Target, General transcription factor IIH subunit 5: MVNVLKGVLIECDPAMKQFLLYLDESNALGKKFIIQDIDDTHVFVIAELVNVLQERVGELMDQNAFSLTQK

Starting antibody Fv, numbered sequentially along each chain: VH: EVQLVQSGAEVKKPGESLKISCKGSGYTFTTYFIGWVRQMPGKGLEWMGIIFPAFSWIRYSPSFQGQVTISADKSISTAYLQWSSLKASDTAMYYCARWNVKNGRTAFDIWGQGTMVTVSS VL: DIQMTQSPSTLSASVGDRVTITCRASQSIDDKLAWYQQRPGKAPKLLIYKVSNLESGVPSRFSGSGSGTEFTLTISSLQPDDFATYYCQHHHSSGSGITFGQGTKVEIK

In silico complex, binder last:
């Protein structure tokens, strides 16, 4: 059976990339959200989880500026 | 060449404050977590907490919440562990270690040499 | 929260022996389990991550296996440098986050 996963390419700085990897490995959203780790500044994420991820990251972060850049 | 170098041994009295340091080199300091681990004399390893220096994001072990302060100065690639008022029971070896999540590793892959803290009256 | 219990606490062995150390979780866990070696007077050193993956530079006589609640570290033929204390460690997304076993000391017989 072939399942179609819709993904969003996220562009972020290397620090945010490592933080997202931490969240994925720690099951911070209760399930895996990374489809593909691409490079130091890009990761492919399950589309349905992008808004939840941004909200969760915002809850976990101090006042540091950050953004997830969708491509 | 990746290294974590800790500040030297400390001999203190109860009630004194202390801040020990852990300087990272040979890698991009701000893109990895740094953890602190206590080892009391003759005992095992105890995780105290971790910090992500880029965002000053800190997670403490419940056993150490409110007992110590973890911080970092990313401009000099240095993490810190500090006490406002030391107790004799704080006598221990303290390690810093780099937490690595790449390729599902989720482990402390690089360790500092340790800082011995002796608190006695 | 999850407790990690190692057995035995102390093990006496001779050079050339096969040594097996067990790490048992209080409930079923995923594969985020690592093993560390601490030689006397030295900092810990990562041996194995994700249950069975050898860290770069670790001799092939070390191996890890297990799943669920029981994990093992095996040294196929003990060498003089292997007399040390070994710790398992698990990273869990809830509770305390990172938990070490209490350690297993491997001593010369």
């Amino acid at each position: 059976m072939v399942n179609v996963l819709k993904g969003v390419l996220i562009e972020c700085d290397p620090a945010m990339k490592q933080f997202l990897l931490y969240l994925d490995e720690s099951n911070a959203l209760g399930k895996k959200f990374i489809i593909q780790d691409i490079d130091d500044t890009h990761v492919f994420v399950i589309a349905e989880l992008v808004n939840v991820l941004q909200e969760r990251v915002g809850e976990l972060m101090d006042q540091n500026a950050f953004s997830l850049t969708q491509k | 060449e990746v290294q974590l170098v800790q500040s030297g041994a400390e001999v203190k009295k109860p009630g004194e404050s202390l801040k020990i340091s852990c300087k990272g080199s040979g890698y991009t300091f701000t893109t990895y977590f740094i953890g602190w681990v206590r080892q009391m004399p003759g005992k095992g390893l105890e995780w105290m907490g971790i910090i992500f220096p880029a965002f000053s994001w800190i997670r403490y072990s419940p056993s150490f919440q409110g007992q110590v302060t973890i911080s970092a100065d990313k401009s000099i690639s240095t993490a810190y562990l500090q006490w406002s008022s030391l107790k004799a029971s704080d006598t221990a070896m303290y390690y810093c270690a780099r937490w690595n999540v790449k390729n599902g590793r989720t482990a402390f892959d690089i360790w500092g040499q340790g800082t011995m803290v002796t608190v006695s009256s | 929260d999850i407790q990690m219990t190692q057995s035995p606490s102390t093990l006496s062995a001779s050079v050339g022996d096969r040594v097996t150390i067990t790490c048992r979780a209080s409930q079923s866990i995923d594969d985020k389990l690592a093993w560390y070696q601490q030689r006397p007077g030295k900092a810990p050193k990562l041996l194995i991550y994700k249950v069975s993956n050898l860290e770069s530079g670790v001799p092939s006589r070390f191996s890890g296996s297990g799943s669920g609640t029981e994990f093992t570290l095996t040294i196929s033929s003990l060498q003089p440098d292997d007399f040390a204390t070994y710790y398992c460690q698990h990273h869990h997304s809830s509770g305390s986050g990172i938990t070490f076993g209490q350690g297993t000391k491997v001593e010369i017989k």

All structures and outcomes here are computed predictions, with no binding measurements behind them.

## Variant 1: heavy-chain 101

Heavy-chain V101->P, in CDR-H3, left the modelled interface about the same. Proline restricts a loop's backbone, but the antibody could not be placed reliably on the target with either residue. The starting sequence remained the working design.

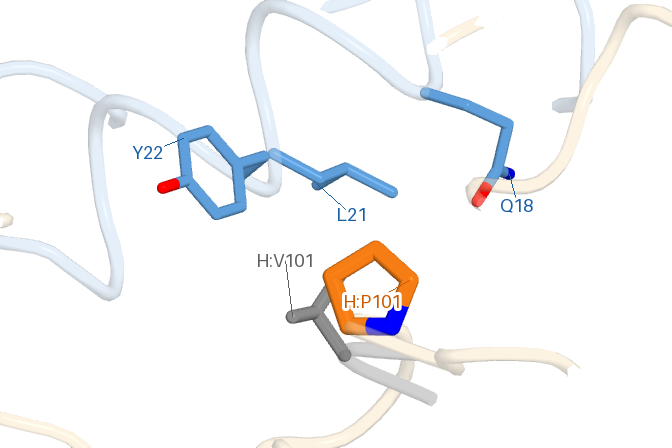
Heavy-chain V101->P, with the old side chain in gray, the new one in orange, and target Q18, L21 and Y22 in blue. Each close-up shows one of several predicted models, with close polar atoms joined by dashes; the text goes by what most predictions agree on, which may be fewer bonds.

## Variant 2: light-chain 91

Light-chain H91->G, in CDR-L3, made little difference to predicted stability. Glycine removed the side chain and made no consistent contact with the target, and the mutation was not kept.

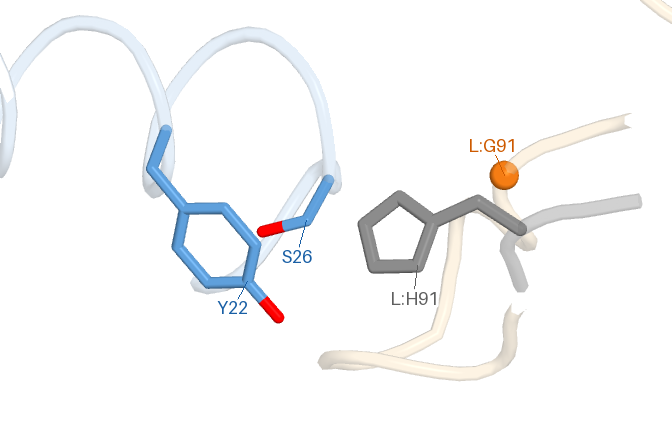
Light-chain H91->G with target Y22 and S26.

## Variant 3: light-chain 91

With light-chain H91->Q, the prediction was again essentially unchanged. Exchanging the ring for a flexible amide left the binding mode unresolved, so histidine stayed.

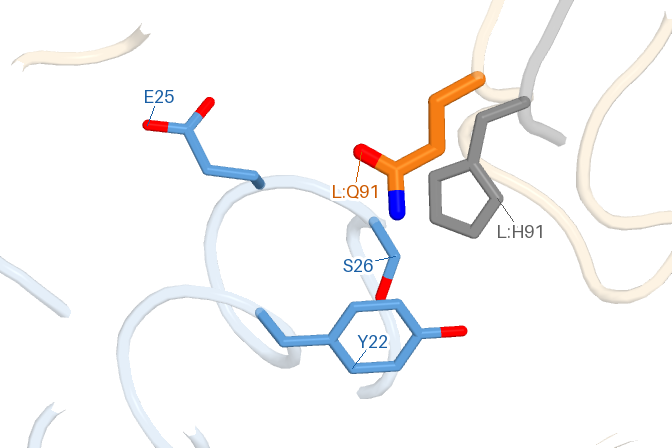
Light-chain H91->Q with target Y22, E25 and S26.

## Variant 4: light-chain 93

Light-chain S93->G, in CDR-L3, was predicted neither to stabilize nor to destabilize the complex appreciably. The glycine grazed target S26 and N27, at the end of a helix, but this brought no clear benefit and serine was retained.

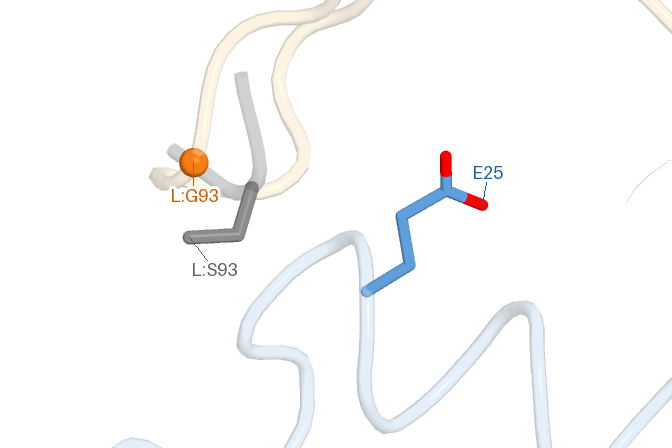
Light-chain S93->G with target E25, the old binder superimposed on the new pose.

## Variant 5: heavy-chain 56

Heavy-chain S56->Y, in CDR-H2, had little effect on the modelled interface. Tyrosine offered more surface for packing, yet the docking remained too uncertain to assign contacts. The starting sequence still stood.

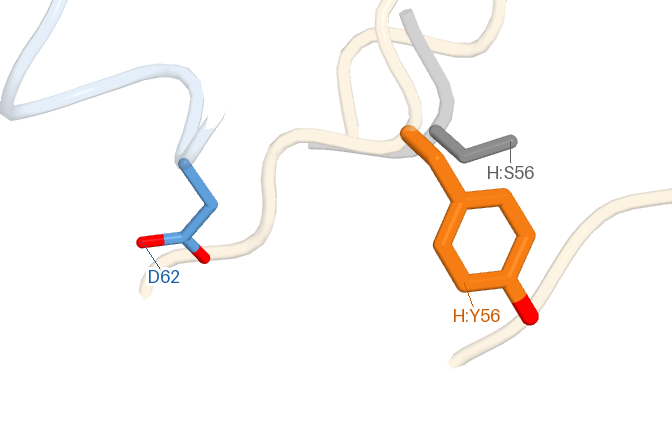
Heavy-chain S56->Y with target D62.

## Variant 6: light-chain 94

Light-chain S94->D, in CDR-L3, improved the modelled interface and entered the working design. The antibody now adopted a defined position, although the aspartate itself only brushed target S26. So small a contact does not explain the gain, which may have come from the added negative charge or a change in loop shape.

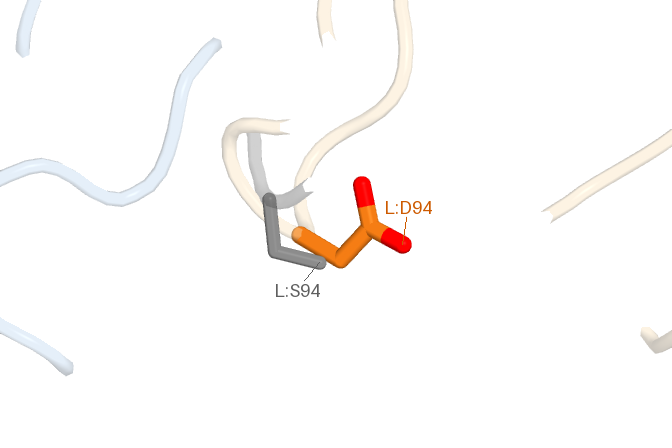
Light-chain S94->D, the old binder superimposed on the new pose, with no target residue near enough to show.

## Variant 7: heavy-chain 33

Heavy-chain F33->N, in CDR-H1, was predicted to destabilize the complex. The phenylalanine had rested against Q18, F19 and Y22 on the target helix, whereas the asparagine variant had no dependable placement. A small polar amide probably could not replace a ring on this largely aromatic surface. Phenylalanine was kept.

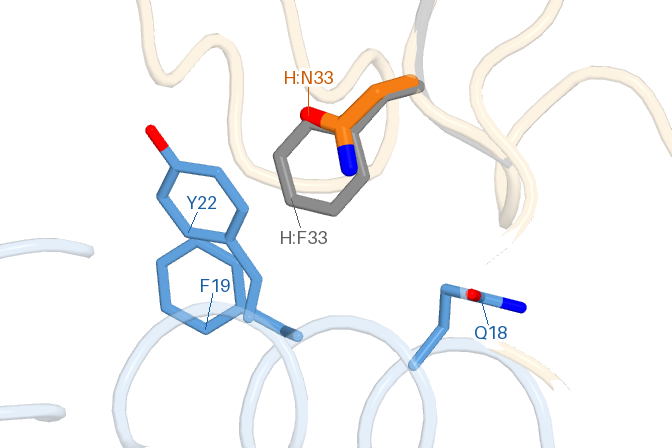
Heavy-chain F33->N with target Q18, F19 and Y22, the variant overlaid on the earlier pose.

## Variant 8: light-chain 94

With light-chain D94->R, the modelled interface deteriorated sharply. Aspartate had made only glancing contact with target S26, yet its replacement left the whole docking uncertain. Aspartate thus fared better than both serine and arginine, which suggests a preference for negative charge, perhaps because target K31 lay nearby. No salt bridge supported that reading, and arginine's bulk could also have mattered. The working design retained aspartate.

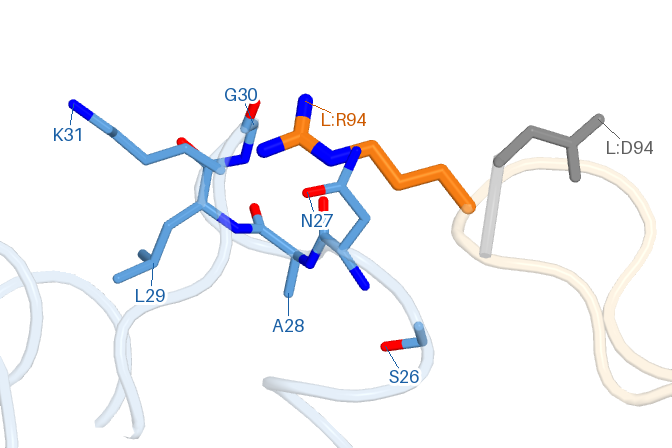
Light-chain D94->R with target S26 through K31, the variant overlaid on the earlier pose.

## Variant 9: heavy-chain 52 and 99

Heavy-chain F52->N in CDR-H2 and W99->K in CDR-H3 were together predicted to destabilize the complex severely. Heavy-chain F52 had packed against target A15, Q18 and F19, while heavy-chain W99 had just reached target Y22. With both rings replaced by polar side chains, no clear binding mode remained.

Lost packing at position 52 is a plausible cause, but the tryptophan may also have supported the antibody's own loops. The effects could not be separated, and both mutations were dropped.

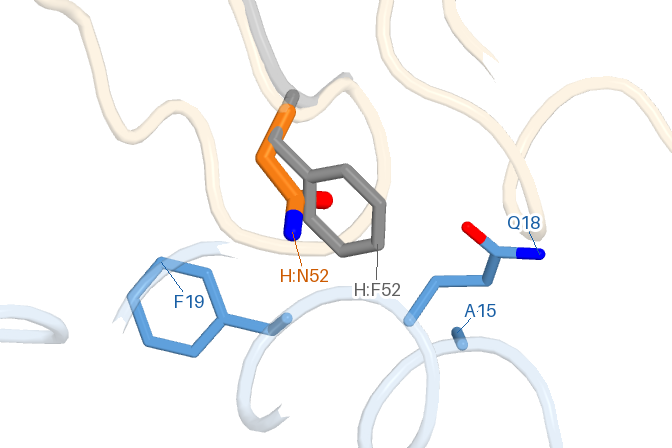
Heavy-chain F52->N with target A15, Q18 and F19.

## Variant 10: heavy-chain 100 and 106

Heavy-chain N100->R and T106->L, both in CDR-H3, improved the modelled interface and were carried forward. At position 100, a faint contact with target Q18 gave way to no persistent contact. At position 106, threonine's hydrogen bond to target E25 was replaced by leucine packing against the same residue.

Elsewhere, light-chain K32 gained a salt bridge to target E25, and heavy-chain F55 gained packing against target A15. Target Q18 lost its packing with heavy-chain F33 and V101, along with a hydrogen bond to the latter's backbone. Leucine may have covered the glutamate's nonpolar stem while freeing its carboxylate for the lysine, but neither mutation was tried alone, so the gain belongs to the pair.

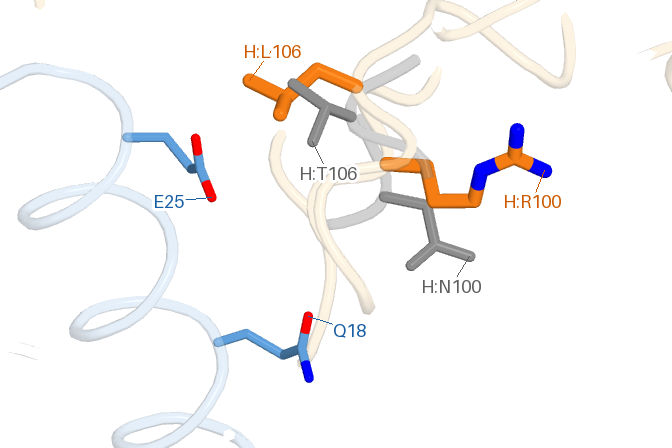
Heavy-chain N100->R and T106->L with target Q18 and E25.

## Variant 11: light-chain 91

Light-chain H91->L caused the modelled interface to deteriorate and was set aside. Leucine lay against target Y22 and S26, as histidine had. Heavy-chain T31 even gained packing with target A15, and the backbone of light-chain S93 gained a hydrogen bond to target N27. These contacts do not account for the decline, though a branched side chain may have fitted less well than a flat ring.

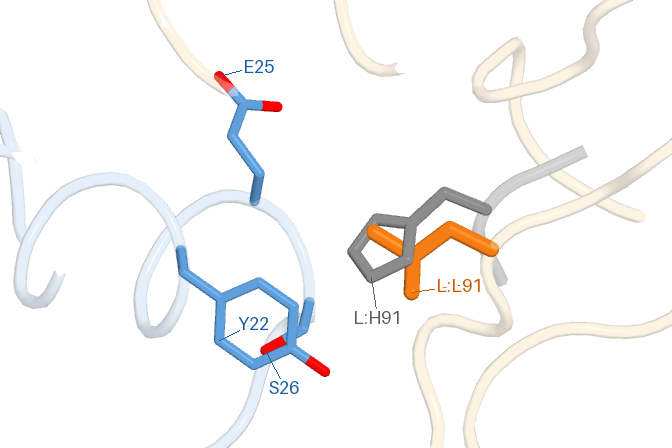
Light-chain H91->L with target Y22, E25 and S26.

## Variant 12: light-chain 91

Light-chain H91->F was predicted to stabilize the complex and joined the working design. Phenylalanine preserved the packing with target Y22 and S26 and extended it to E25, although heavy-chain F33 lost contact with target F19.

Given the leucine result, a larger flat ring seems a likelier explanation than hydrophobicity alone. Glycine and glutamine had carried no penalty here, but they were tried before the working design had a settled pose, when there may have been little packing to lose.

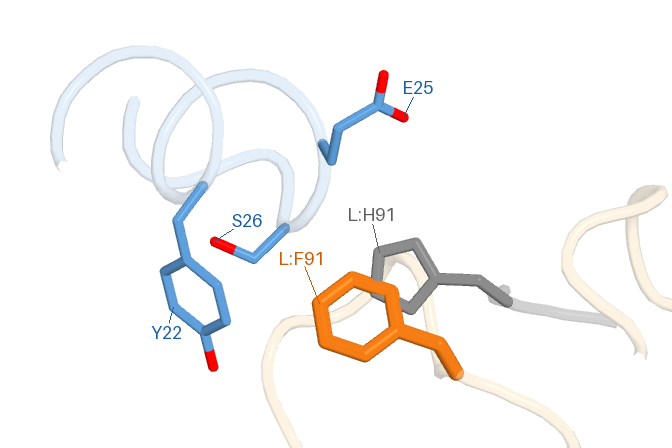
Light-chain H91->F with target Y22, E25 and S26.

## Variant 13: heavy-chain 58

After heavy-chain I58->T, in CDR-H2, predicted stability stayed about level. Neither side chain engaged the target consistently, which probably explains the tolerance for a smaller, more polar residue. Heavy-chain F33 regained contact with target F19 without evident benefit, and isoleucine was retained.

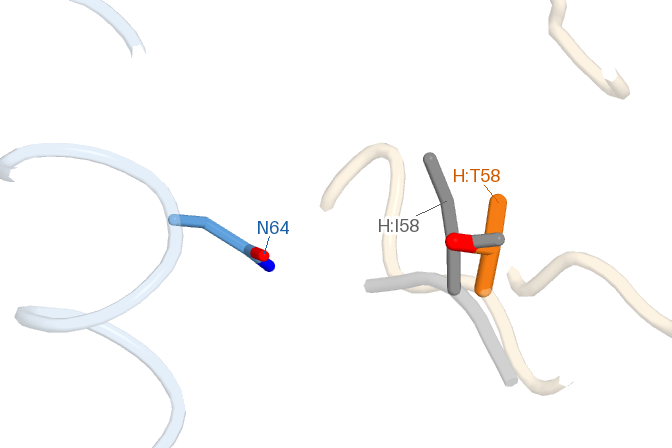
Heavy-chain I58->T with target N64.

## Variant 14: heavy-chain 106

Heavy-chain L106->V was predicted to destabilize the complex, so leucine stayed. Both residues packed against target E25, and heavy-chain F33 again recovered its contact with target F19, so no lost partner explained the result. Valine is shorter and, like the original threonine, branches next to the backbone. Leucine's longer reach may have covered the glutamate better.

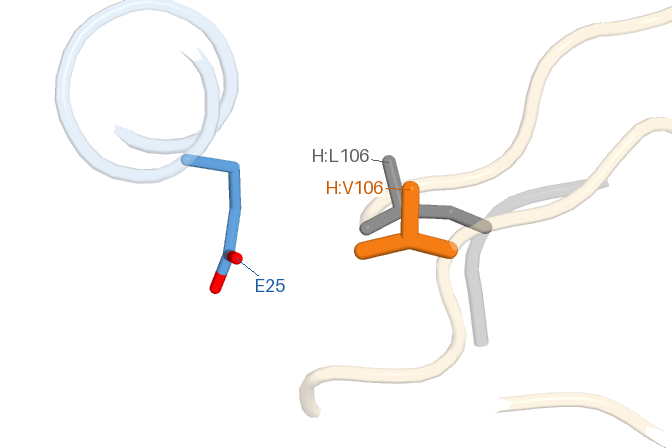
Heavy-chain L106->V with target E25.

## Variant 15: light-chain 96

With light-chain S96->G, in CDR-L3, the modelled interface improved, and the mutation was kept. Serine had made no lasting target contact, whereas glycine lightly touched target Y22 and S26. Removing the side chain may have let the loop settle closer to the helix. Contact between heavy-chain F33 and target F19 also returned, but it had done so in the previous two variants without a gain.

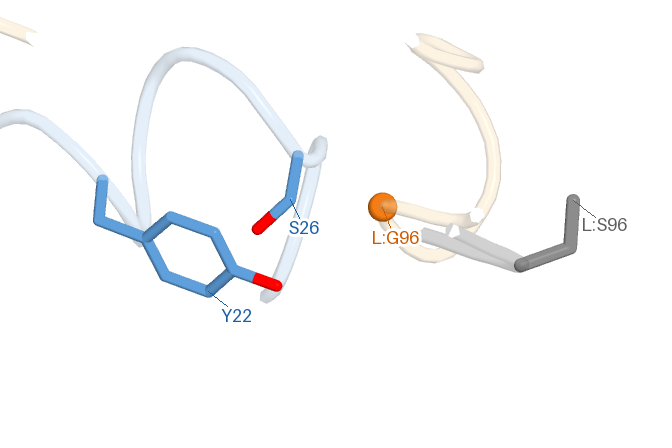
Light-chain S96->G with target Y22 and S26, the old binder superimposed on the new pose.

## The final design

The best design combined heavy-chain N100->R and T106->L with light-chain H91->F, S94->D and S96->G. Its modelled interface was greatly improved over the start and was predicted with confidence.

Final sequence: VH: EVQLVQSGAEVKKPGESLKISCKGSGYTFTTYFIGWVRQMPGKGLEWMGIIFPAFSWIRYSPSFQGQVTISADKSISTAYLQWSSLKASDTAMYYCARWRVKNGRLAFDIWGQGTMVTVSS VL: DIQMTQSPSTLSASVGDRVTITCRASQSIDDKLAWYQQRPGKAPKLLIYKVSNLESGVPSRFSGSGSGTEFTLTISSLQPDDFATYYCQHFHSDGGGITFGQGTKVEIK

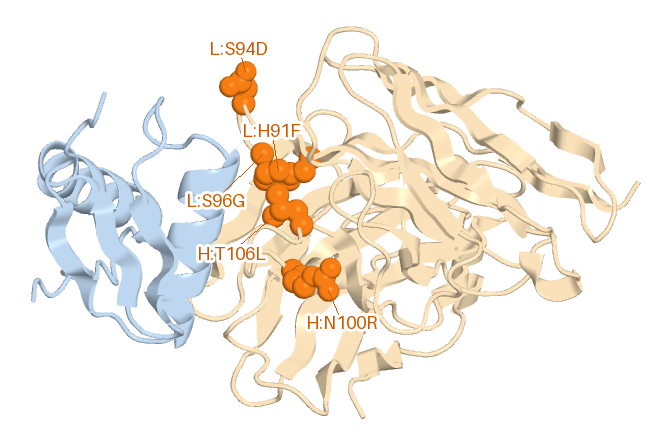
The whole final complex, with the target in pale blue, the binder in pale orange, and side chains that differ from the start as orange spheres.

## What this target wants

The predictions favored aromatic and nonpolar packing along the target helix from P14 to S26, especially around F19 and Y22. Heavy-chain F33 and W57 contacted both rings, while heavy-chain F52 covered target A15, Q18 and F19. Heavy-chain F55 met target A15, M16, F19 and M61, and heavy-chain W57 also reached target L60. Heavy-chain T31, I50 and V101 added further packing along the helix.

Around target E25 and S26, the favored arrangement was leucine at heavy-chain 106 and phenylalanine at light-chain 91, with aspartate at light-chain 94 and glycine at light-chain 96 helping despite little direct contact. Salt bridges joined light-chain K32 to target E25 and heavy-chain K102 to target D40, and light-chain G95 shared a backbone-to-backbone hydrogen bond with target S26. These three binder residues were never mutated, so their value is inferred from the structure alone.

The predictions argued against polar replacements for heavy-chain F33 or for the heavy-chain F52 and W99 pair. They also disfavored arginine at light-chain 94, leucine at light-chain 91 and valine at heavy-chain 106. The last two kept their target partners and still fared worse, which suggests that side-chain shape and reach matter even when the same residues are touched.